# Fitting a nanobody to an arabinofuranosidase, swap by swap

A tryptophan offers its broad, flat ring among the loops of our target, alpha-N-arabinofuranosidase 2 from Enterobacteriaceae. The binder facing it is a nanobody. All structures here are modeled, so read every effect on binding as a prediction rather than a measurement.

Target sequence: MQTWPNPFIEQRADPYILHHEGQYYFIASVPEYDRLEIRRADSLEGLRSADEVVVWRKPDTGPMSQLIWAPELHWIDGKWYIYFAATHTQALDKLGMFQHRMFALECSDSDPLTGTWVEKGQIQTRSIPLRWMRPPLFTRENAGICGRKKPRISPVTRTCTCAKWKTRGR

Starting nanobody: EVQLVESGGGVVQPGGSLRLSCVASRIISTLGAVAWYRQTPGNQRDWLATILYLGSTSYADSVKGRFTVSRDNAKNTVYLQMNSLRPEDTALYYCRDQIRDYWGQGTLVTVSS

Here is the predicted structure of the unmutated complex.
């Protein structure tokens, strides 16, 4: 039985791992909630020591200017995408919910660590299958993460390589 | 699968104090933004406090000055310090991962003489 350290990577919340063409890619929420970073390695263990590459930083103002978190990395139709949550304000409602929406970045280059990432705006959920992994006993609608008031698709898929093969085995 | 576990609940007299803990089990990640809630029978869960990874906090008016949320990132743990407890603070207390919406099972706090 394989066990993993807790946490798998220090100071990285909401990890998302993609296995693509023999490489493992890692993206997560960073403590400052101000940027998106990618790591790449030949193995899951290698991700723990791999260098981070900053691929995008939040702007100072606007709808993507606050609390960058819950990113996912995808390879779709020959291009790279990062889907992530962001908000224009850190204000909470009376239920303690932030006002996050989902956004996308696109990279048409073959190497997502060195390529150019272009902002594609807010995600419209009708074009992307929803695969958020929610706890069975609670729904996102009550908690409101990623602005799920009749959401437009938050994360496309939770089927990252690490989550698929080992999440249930922990 | 992230699983959150609250602990530290119990019975305490009015005016007393308790410290609750929230830890993640079966997790491959650091706790990020964490919130505390409480629930009494017949009511919805009430938000109490939120703490971000680097320590920024927010509180509901009902608990400001009496409750303090804090975190020890080296232990991957979030705390709720509850002082000057009142009978109306009796509730089931939950921590919540505010990014992925994971909840714990709750820890019971009873304030009574």
């Amino acid at each position: 039985m394989q066990t993993w350290p807790n946490p798998f990577i220090e100071q990285r919340a909401d990890p998302y791992i993609l296995h693509h063409e023999g490489q493992y890619y890692f993206i997560a929420s960073v403590p400052e909630y101000d940027r998106l970073e990618i790591r790449r390695a030949d193995s899951l263990e290698g991700l723990r020591s791999a260098d981070e590459v900053v691929v995008w930083r939040k702007p100072d103002t606007g709808p993507m200017s606050q609390l960058i978190w819950a990113p996912e990395l995808h390879w779709i139709d020959g291009k790279w995408y990062i889907y992530f949550a962001a908000t224009h304000t850190q204000a909470l409602d009376k239920l303690g919910m932030f006002q996050h929406r989902m956004f996308a970045l696109e990279c048409s280059d073959s190497d997502p660590l060195t390529g150019t990432w272009v902002e594609k705006g807010q995600i419209q959920t009708r074009s992307i299958p929803l695969r958020w992994m929610r706890p069975p006993l609670f729904t996102r609608e009550n908690a409101g993460i990623c602005g799920r008031k009749k959401p437009r698709i938050s994360p496309v898929t939770r089927t990252c390589t690490c989550a698929k093969w080992k999440t249930r085995g922990r | 699968e992230v699983q959150l576990v609250e602990s530290g609940g119990g019975v305490v007299q009015p005016g007393g104090s308790l410290r609750l803990s929230c830890v993640a089990s079966r997790i491959i990640s650091t706790l990020g933004a964490v919130a505390w809630y409480r629930q009494t029978p017949g009511n919805q869960r009430d938000w109490l406090a939120t703490i971000l990874y680097l320590g920024s906090t927010s509180y509901a008016d009902s608990v400001k000055g009496r409750f303090t949320v804090s975190r020890d990132n080296a232990k991957n743990t979030v705390y709720l310090q509850m002082n000057s407890l009142r009978p109306e603070d009796t509730a089931l207390y939950y921590c919540r991962d505010q990014i992925r919406d994971y909840w714990g099972q709750g820890t019971l706090v009873t304030v009574s003489s």

That tryptophan is target W69. Numbering runs sequentially along each chain, without an antibody scheme. Swaps are always in the binder, and each mutant is built on the template, the best design so far.

## I28T and G32D

In CDR1, I28 rests against target W4, F8 and P15 and pairs backbones with F8, while G32 grazes target A13 and Y33. Is it true that I28T with G32D would leave binding unaffected?

Prediction: No, binding would rise, and this mutant becomes the template. The pose shifts, leaving T28 just brushing target N6, while D32 packs against target A13 and Y33 and hydrogen-bonds to the tyrosine. That bond may outweigh the lost packing, though neither swap is tested alone.

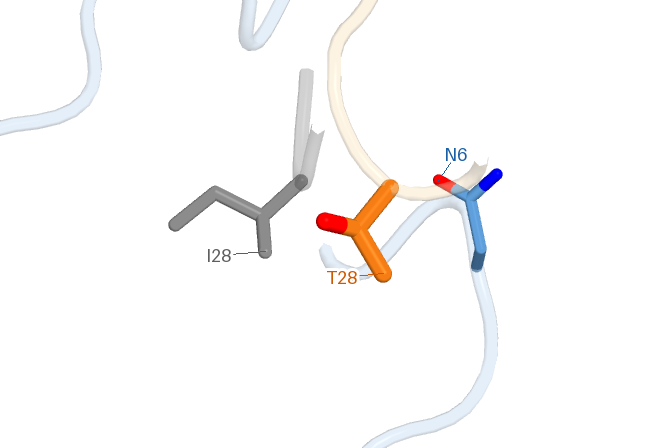
I28T near target N6, with the old binder laid onto the new pose (old side chain gray, new orange, target blue). In every panel, a dashed line is a polar contact in that particular model; only those that persist from model to model count as bonds in the text.

## I27R and D32Q

I27 has no steady partner, and D32 holds target A13 and Y33. Does I27R with D32Q weaken the interaction?

Prediction: Yes, greatly, so the template stays. No reliable pose emerges to explain it. Glutamine may be too long for the aspartate's spot, or arginine may disturb CDR1.

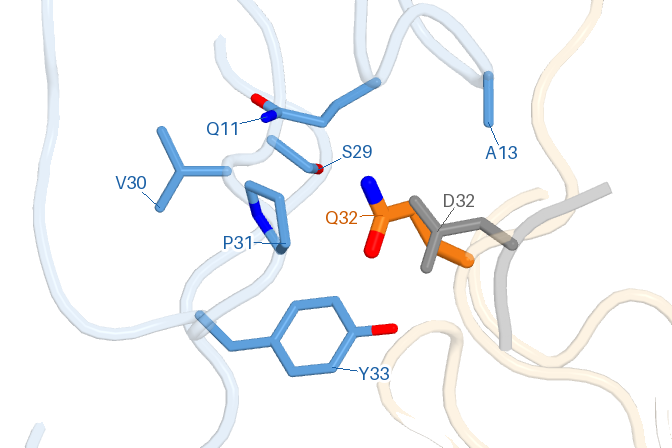
D32Q laid onto the earlier pose, near target A13, P31 and Y33.

## Q98Y and R100S

In CDR3, Q98 lies against target W69 and F98, and R100 hydrogen-bonds to the backbone of target A13. Is binding worse or better with Q98Y and R100S?

Prediction: Better, and both swaps join the template. Y98 keeps the aromatic neighbors and hydrogen-bonds to the backbone of target G96, while S100 only grazes target R134. As the pose shifts, binder Y37 moves its hydrogen bond from the backbone of target G96 to that of L95. Tyrosine plausibly suits this spot by combining a ring with a polar tip, though removing the arginine may also help.

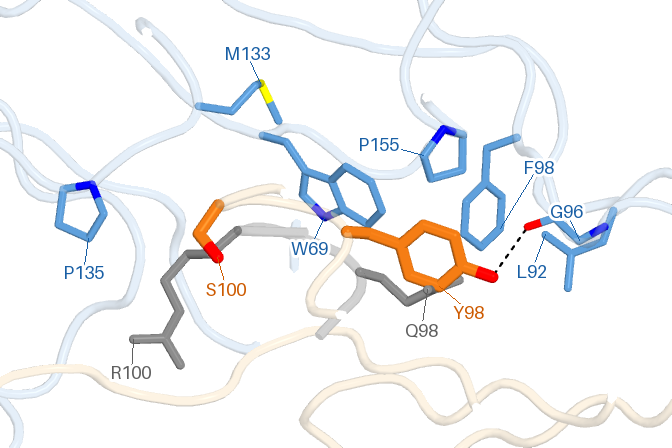
Q98Y and R100S with target W69, G96, F98 and M133.

## I27L and Y98F

I27 now brushes target Q11, and Y98 engages target W69, F98 and G96. Do I27L and Y98F tend to improve or spoil binding?

Prediction: They spoil it badly and are dropped. L27 has no steady contact. The phenylalanine packs against target W69, M97 and F98, but the bond to G96 disappears, as does binder Y37's bond to target L95. The missing hydroxyl is the likely cause.

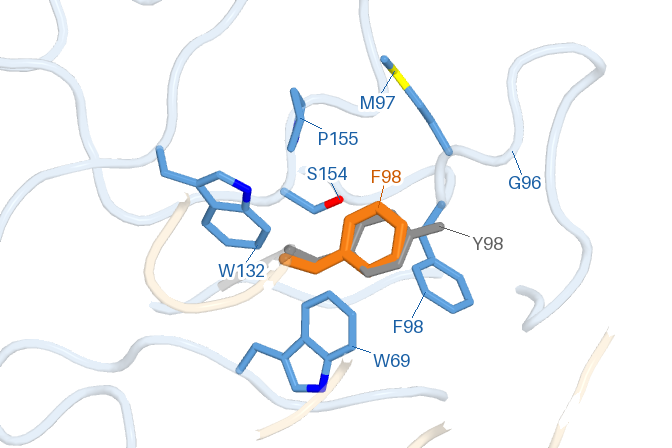
Y98F with target W69, G96, M97 and F98.

## T30I and A33L

In CDR1, T30 hydrogen-bonds to target Q11 and touches R12, while A33 sits against target W69. Would T30I with A33L leave binding unaffected?

Prediction: No, binding would drop sharply, and the template stands. Without a trustworthy pose, crowding by the larger side chains is only a guess.

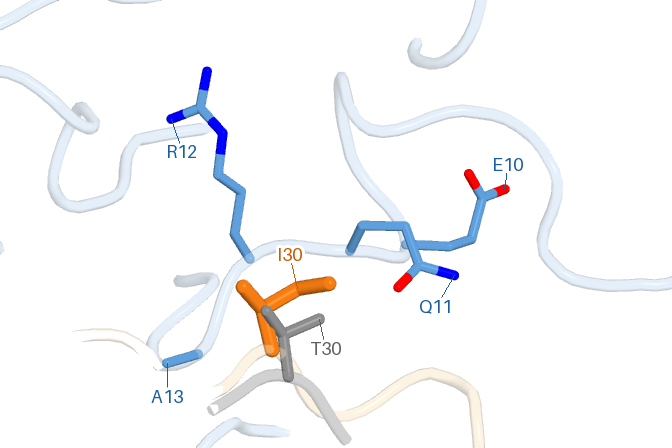
T30I laid onto the earlier pose, beside target Q11, R12 and A13.

## Y98I and S100R

Y98 links target W69, F98 and G96, whereas S100 hardly reaches target R134. Does Y98I with S100R weaken the interaction?

Prediction: Yes, severely, so neither is kept. R100 bonds to the backbone of target A13 again and touches D14. I98 keeps the aromatic contacts but lacks the bond to target G96, and binder A33 slips off target W69. The arginine apparently cannot make up for these losses.

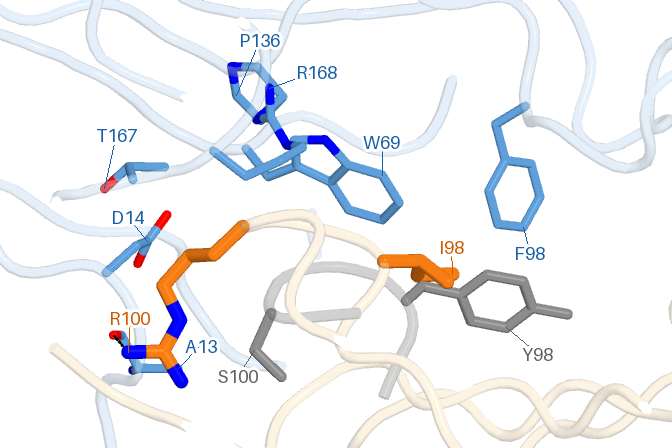
Y98I and S100R with target A13, D14, W69 and F98.

## T30A and S58I

T30 hydrogen-bonds to the side chain and backbone of target Q11, and S58 in CDR2 skims target L92. Is binding worse or better with T30A and S58I?

Prediction: Neither; it is about the same, and the template stays. A30 still packs against target Q11 and R12 without hydrogen bonds, and I58 settles on target L92. Either those bonds matter little or the new hydrophobic contact offsets their loss.

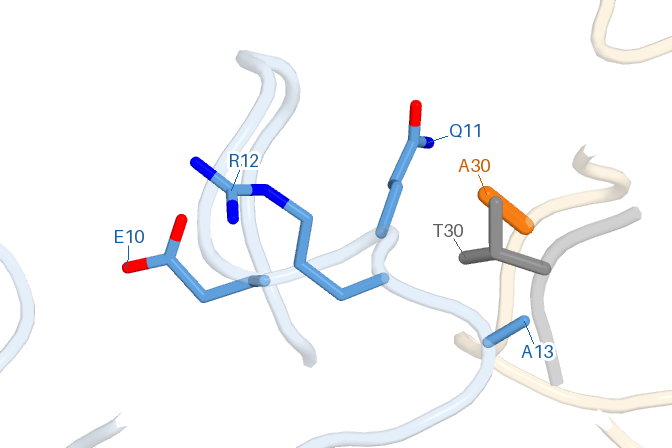
T30A beside target Q11, R12 and A13.

## Y98F and Y102F

Y98 meets target W69, F98 and G96, while Y102, also in CDR3, has no lasting contact. Do Y98F and Y102F tend to improve or spoil binding?

Prediction: They spoil it heavily and are discarded. F102 merely grazes target K149, and position 98 again keeps its packing but loses the bond to target G96. A repeat with a different companion swap strengthens the case for Y98's hydroxyl.

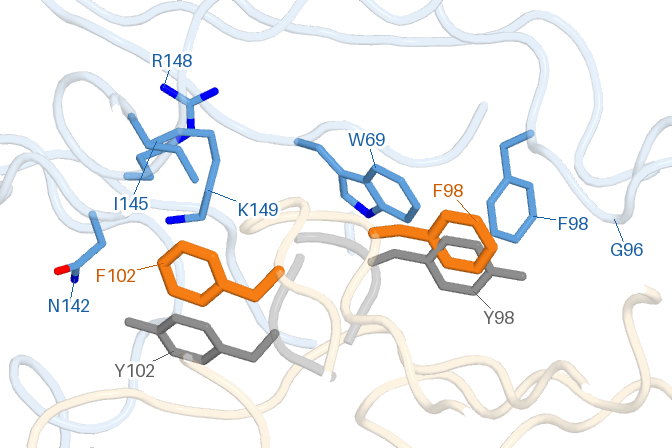
Y98F and Y102F with target W69, G96, F98 and K149.

## L54T and Y98M

L54 in CDR2 covers target P31 and E32, and Y98 contacts target W69, F98 and G96. Is it true that L54T with Y98M would leave binding unaffected?

Prediction: No, binding would fall steeply, so the template holds. T54 scarcely reaches target P31, and M98 touches the target's rings without bonding to G96. Both losses probably contribute.

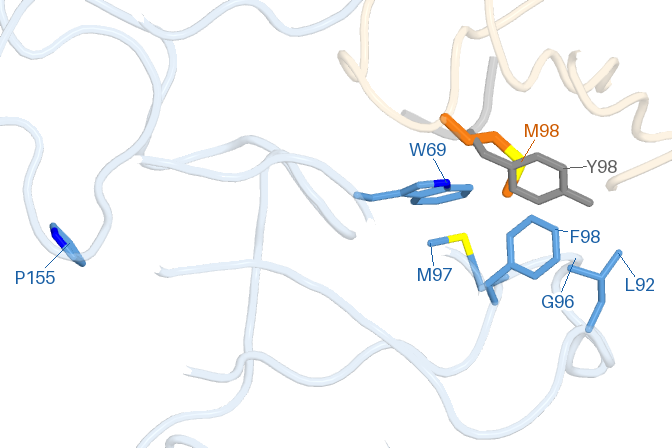
Y98M with target W69, G96 and F98.

## L52Q and R96A

L52 in CDR2 leans on target Y33, while R96 in CDR3 has no steady target partner. Does L52Q with R96A weaken the interaction?

Prediction: Yes, by a lot, and the mutant is set aside. It has no dependable pose. Polar glutamine may suit the tyrosine ring poorly, or R96 may help shape CDR3.

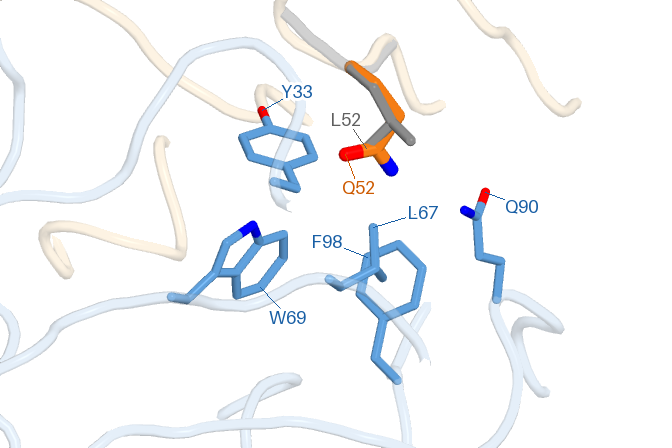
L52Q laid onto the earlier pose, near target Y33, W69 and F98.

## Y98M and S100V

Y98 bonds to target G96 beside W69 and F98, and S100 lightly touches target R134. Is binding worse or better with Y98M and S100V?

Prediction: Much worse, leaving the template unchanged. M98 retains only target W69, and V100 meets target D14. A hydrophobic group beside a carboxylate seems poor compensation for the tyrosine's contacts.

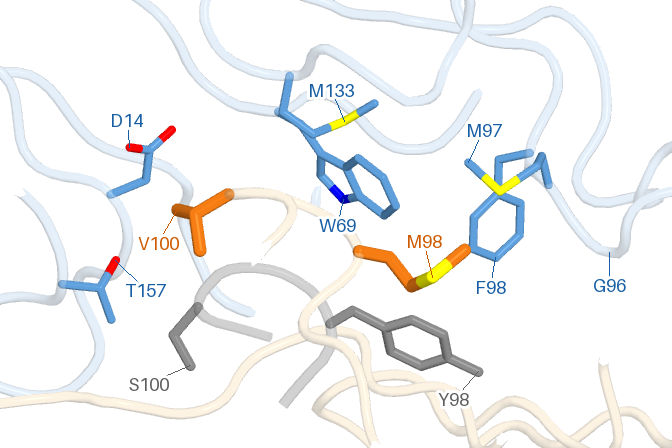
Y98M and S100V with target D14, W69, G96 and F98.

## Y53W and Y98T

Y53 in CDR2 packs against target P31 and Y33, bonding to the latter through its own backbone. Y98 holds target W69, F98 and G96. Do Y53W and Y98T tend to improve or spoil binding?

Prediction: They spoil it severely, and neither carries forward. The pose is too uncertain to read, but threonine probably lacks tyrosine's reach, and tryptophan may be too bulky.

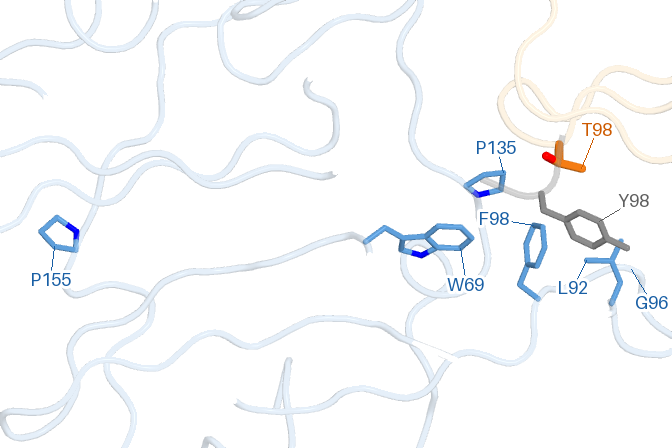
Y98T with target W69, G96 and F98.

## Y98L and D101N

Y98 sits against target W69 and F98 and bonds to G96, while D101 in CDR3 brushes target M133. Would Y98L with D101N leave binding unaffected?

Prediction: No, binding would drop far below the template's, so neither stays. N101 brushes the same methionine, and L98 packs without the hydrogen bond. The shifted pose also pulls binder T30 out of its packing and brings binder D32 near target D14, where like charges may repel.

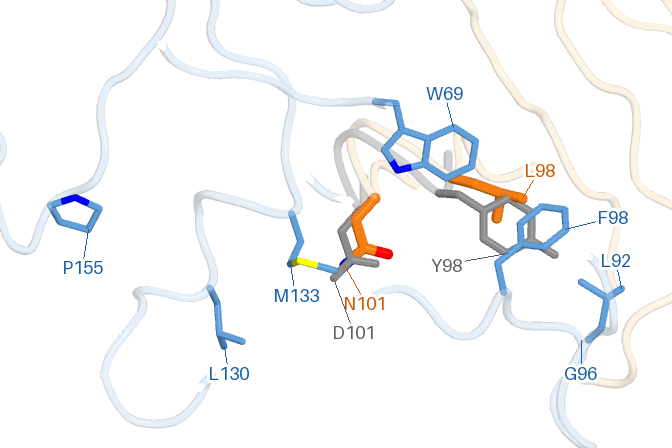
Y98L and D101N with target W69, G96, F98 and M133.

## Y98N and D101A

Again, Y98 starts on target W69, F98 and G96, with D101 at the edge of target M133. Does Y98N with D101A weaken the interaction?

Prediction: Yes, greatly, and the template remains. No convincing pose appears. Asparagine can donate a hydrogen bond, but is presumably too short to stand in for tyrosine.

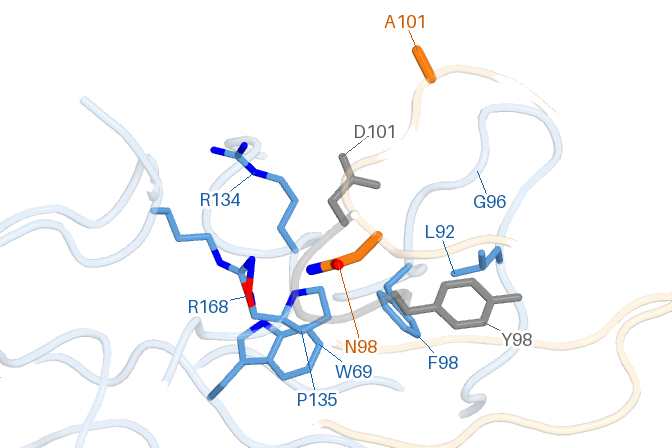
Y98N and D101A with target W69, G96, F98 and R134.

## T30S and I99E

T30 grips target Q11 and R12, and I99 in CDR3 packs against target D14 and W69. Is binding worse or better with T30S and I99E?

Prediction: Far worse, so both are dropped. S30 only skims target P7 and Q11. E99 loses target W69 and sits close to the acidic D14, which binder D32 now also approaches. Repulsion is the likelier culprit, since the T30A mutant tolerates losing threonine's bonds.

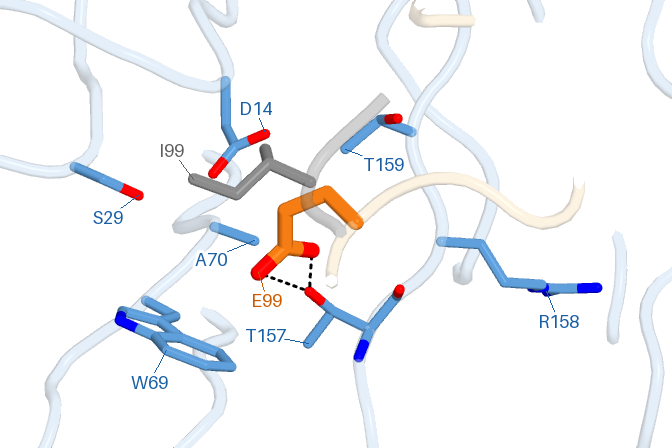
I99E with target D14, W69 and A70.

## L52V and I99Y

L52 touches target Y33, and I99 touches target D14 and W69. Do L52V and I99Y tend to improve or spoil binding?

Prediction: They spoil it badly and are not kept. With no reliable pose the reason is open: valine may fall short, or tyrosine may overfill the isoleucine's space.

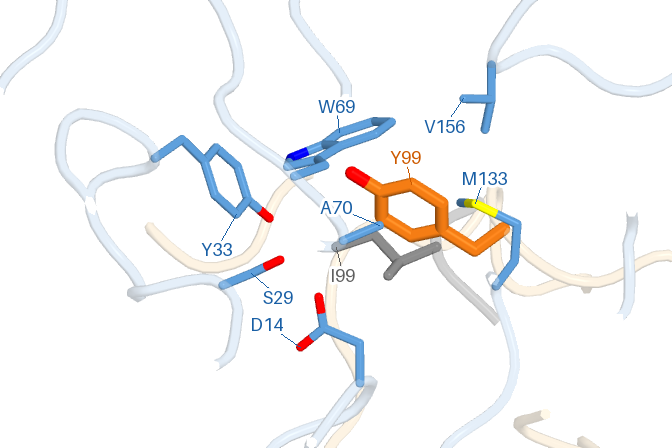
I99Y laid onto the earlier pose, near target D14, W69 and A70.

## What this target wants from a binder

The best design carries I28T, G32D, Q98Y and R100S. It is predicted to bind far better than the start, with a confidently modeled interface.

Final nanobody: EVQLVESGGGVVQPGGSLRLSCVASRITSTLDAVAWYRQTPGNQRDWLATILYLGSTSYADSVKGRFTVSRDNAKNTVYLQMNSLRPEDTALYYCRDYISDYWGQGTLVTVSS

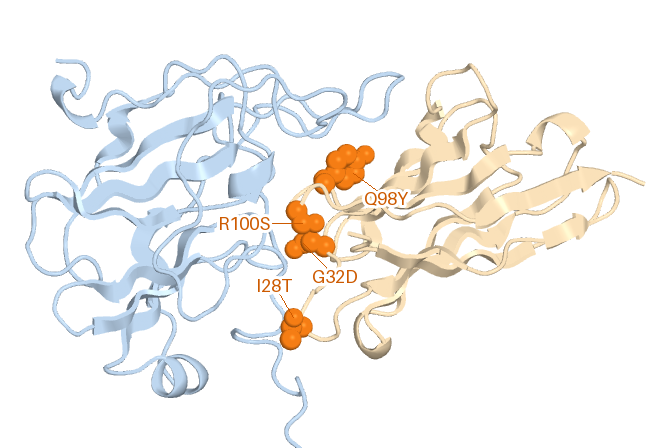
The final complex, with the target pale blue, the binder pale orange and the changed side chains as orange spheres.

Most consistently, the predictions favor tyrosine at binder position 98, packing against target W69 and F98 while bonding to the G96 backbone. Every mutant that replaces it fares far worse, although each also carries another swap.

They also favor aspartate at binder position 32 and leucine at 52 against target Y33, a small alanine at 33 and a hydrophobic isoleucine at 99 against target W69, and binder Y53 and L54 over target P31. These preferences likewise rest on paired swaps. The binder's framework residues Y37 and W47, never varied, hold the target's L92 to G96 loop, and binder positions 30 and 58 show some latitude.

The models argue against placing more negative charge near target D14, adding bulk at binder positions 33 or 99, and trading Y98 for a side chain that offers only packing or only polarity.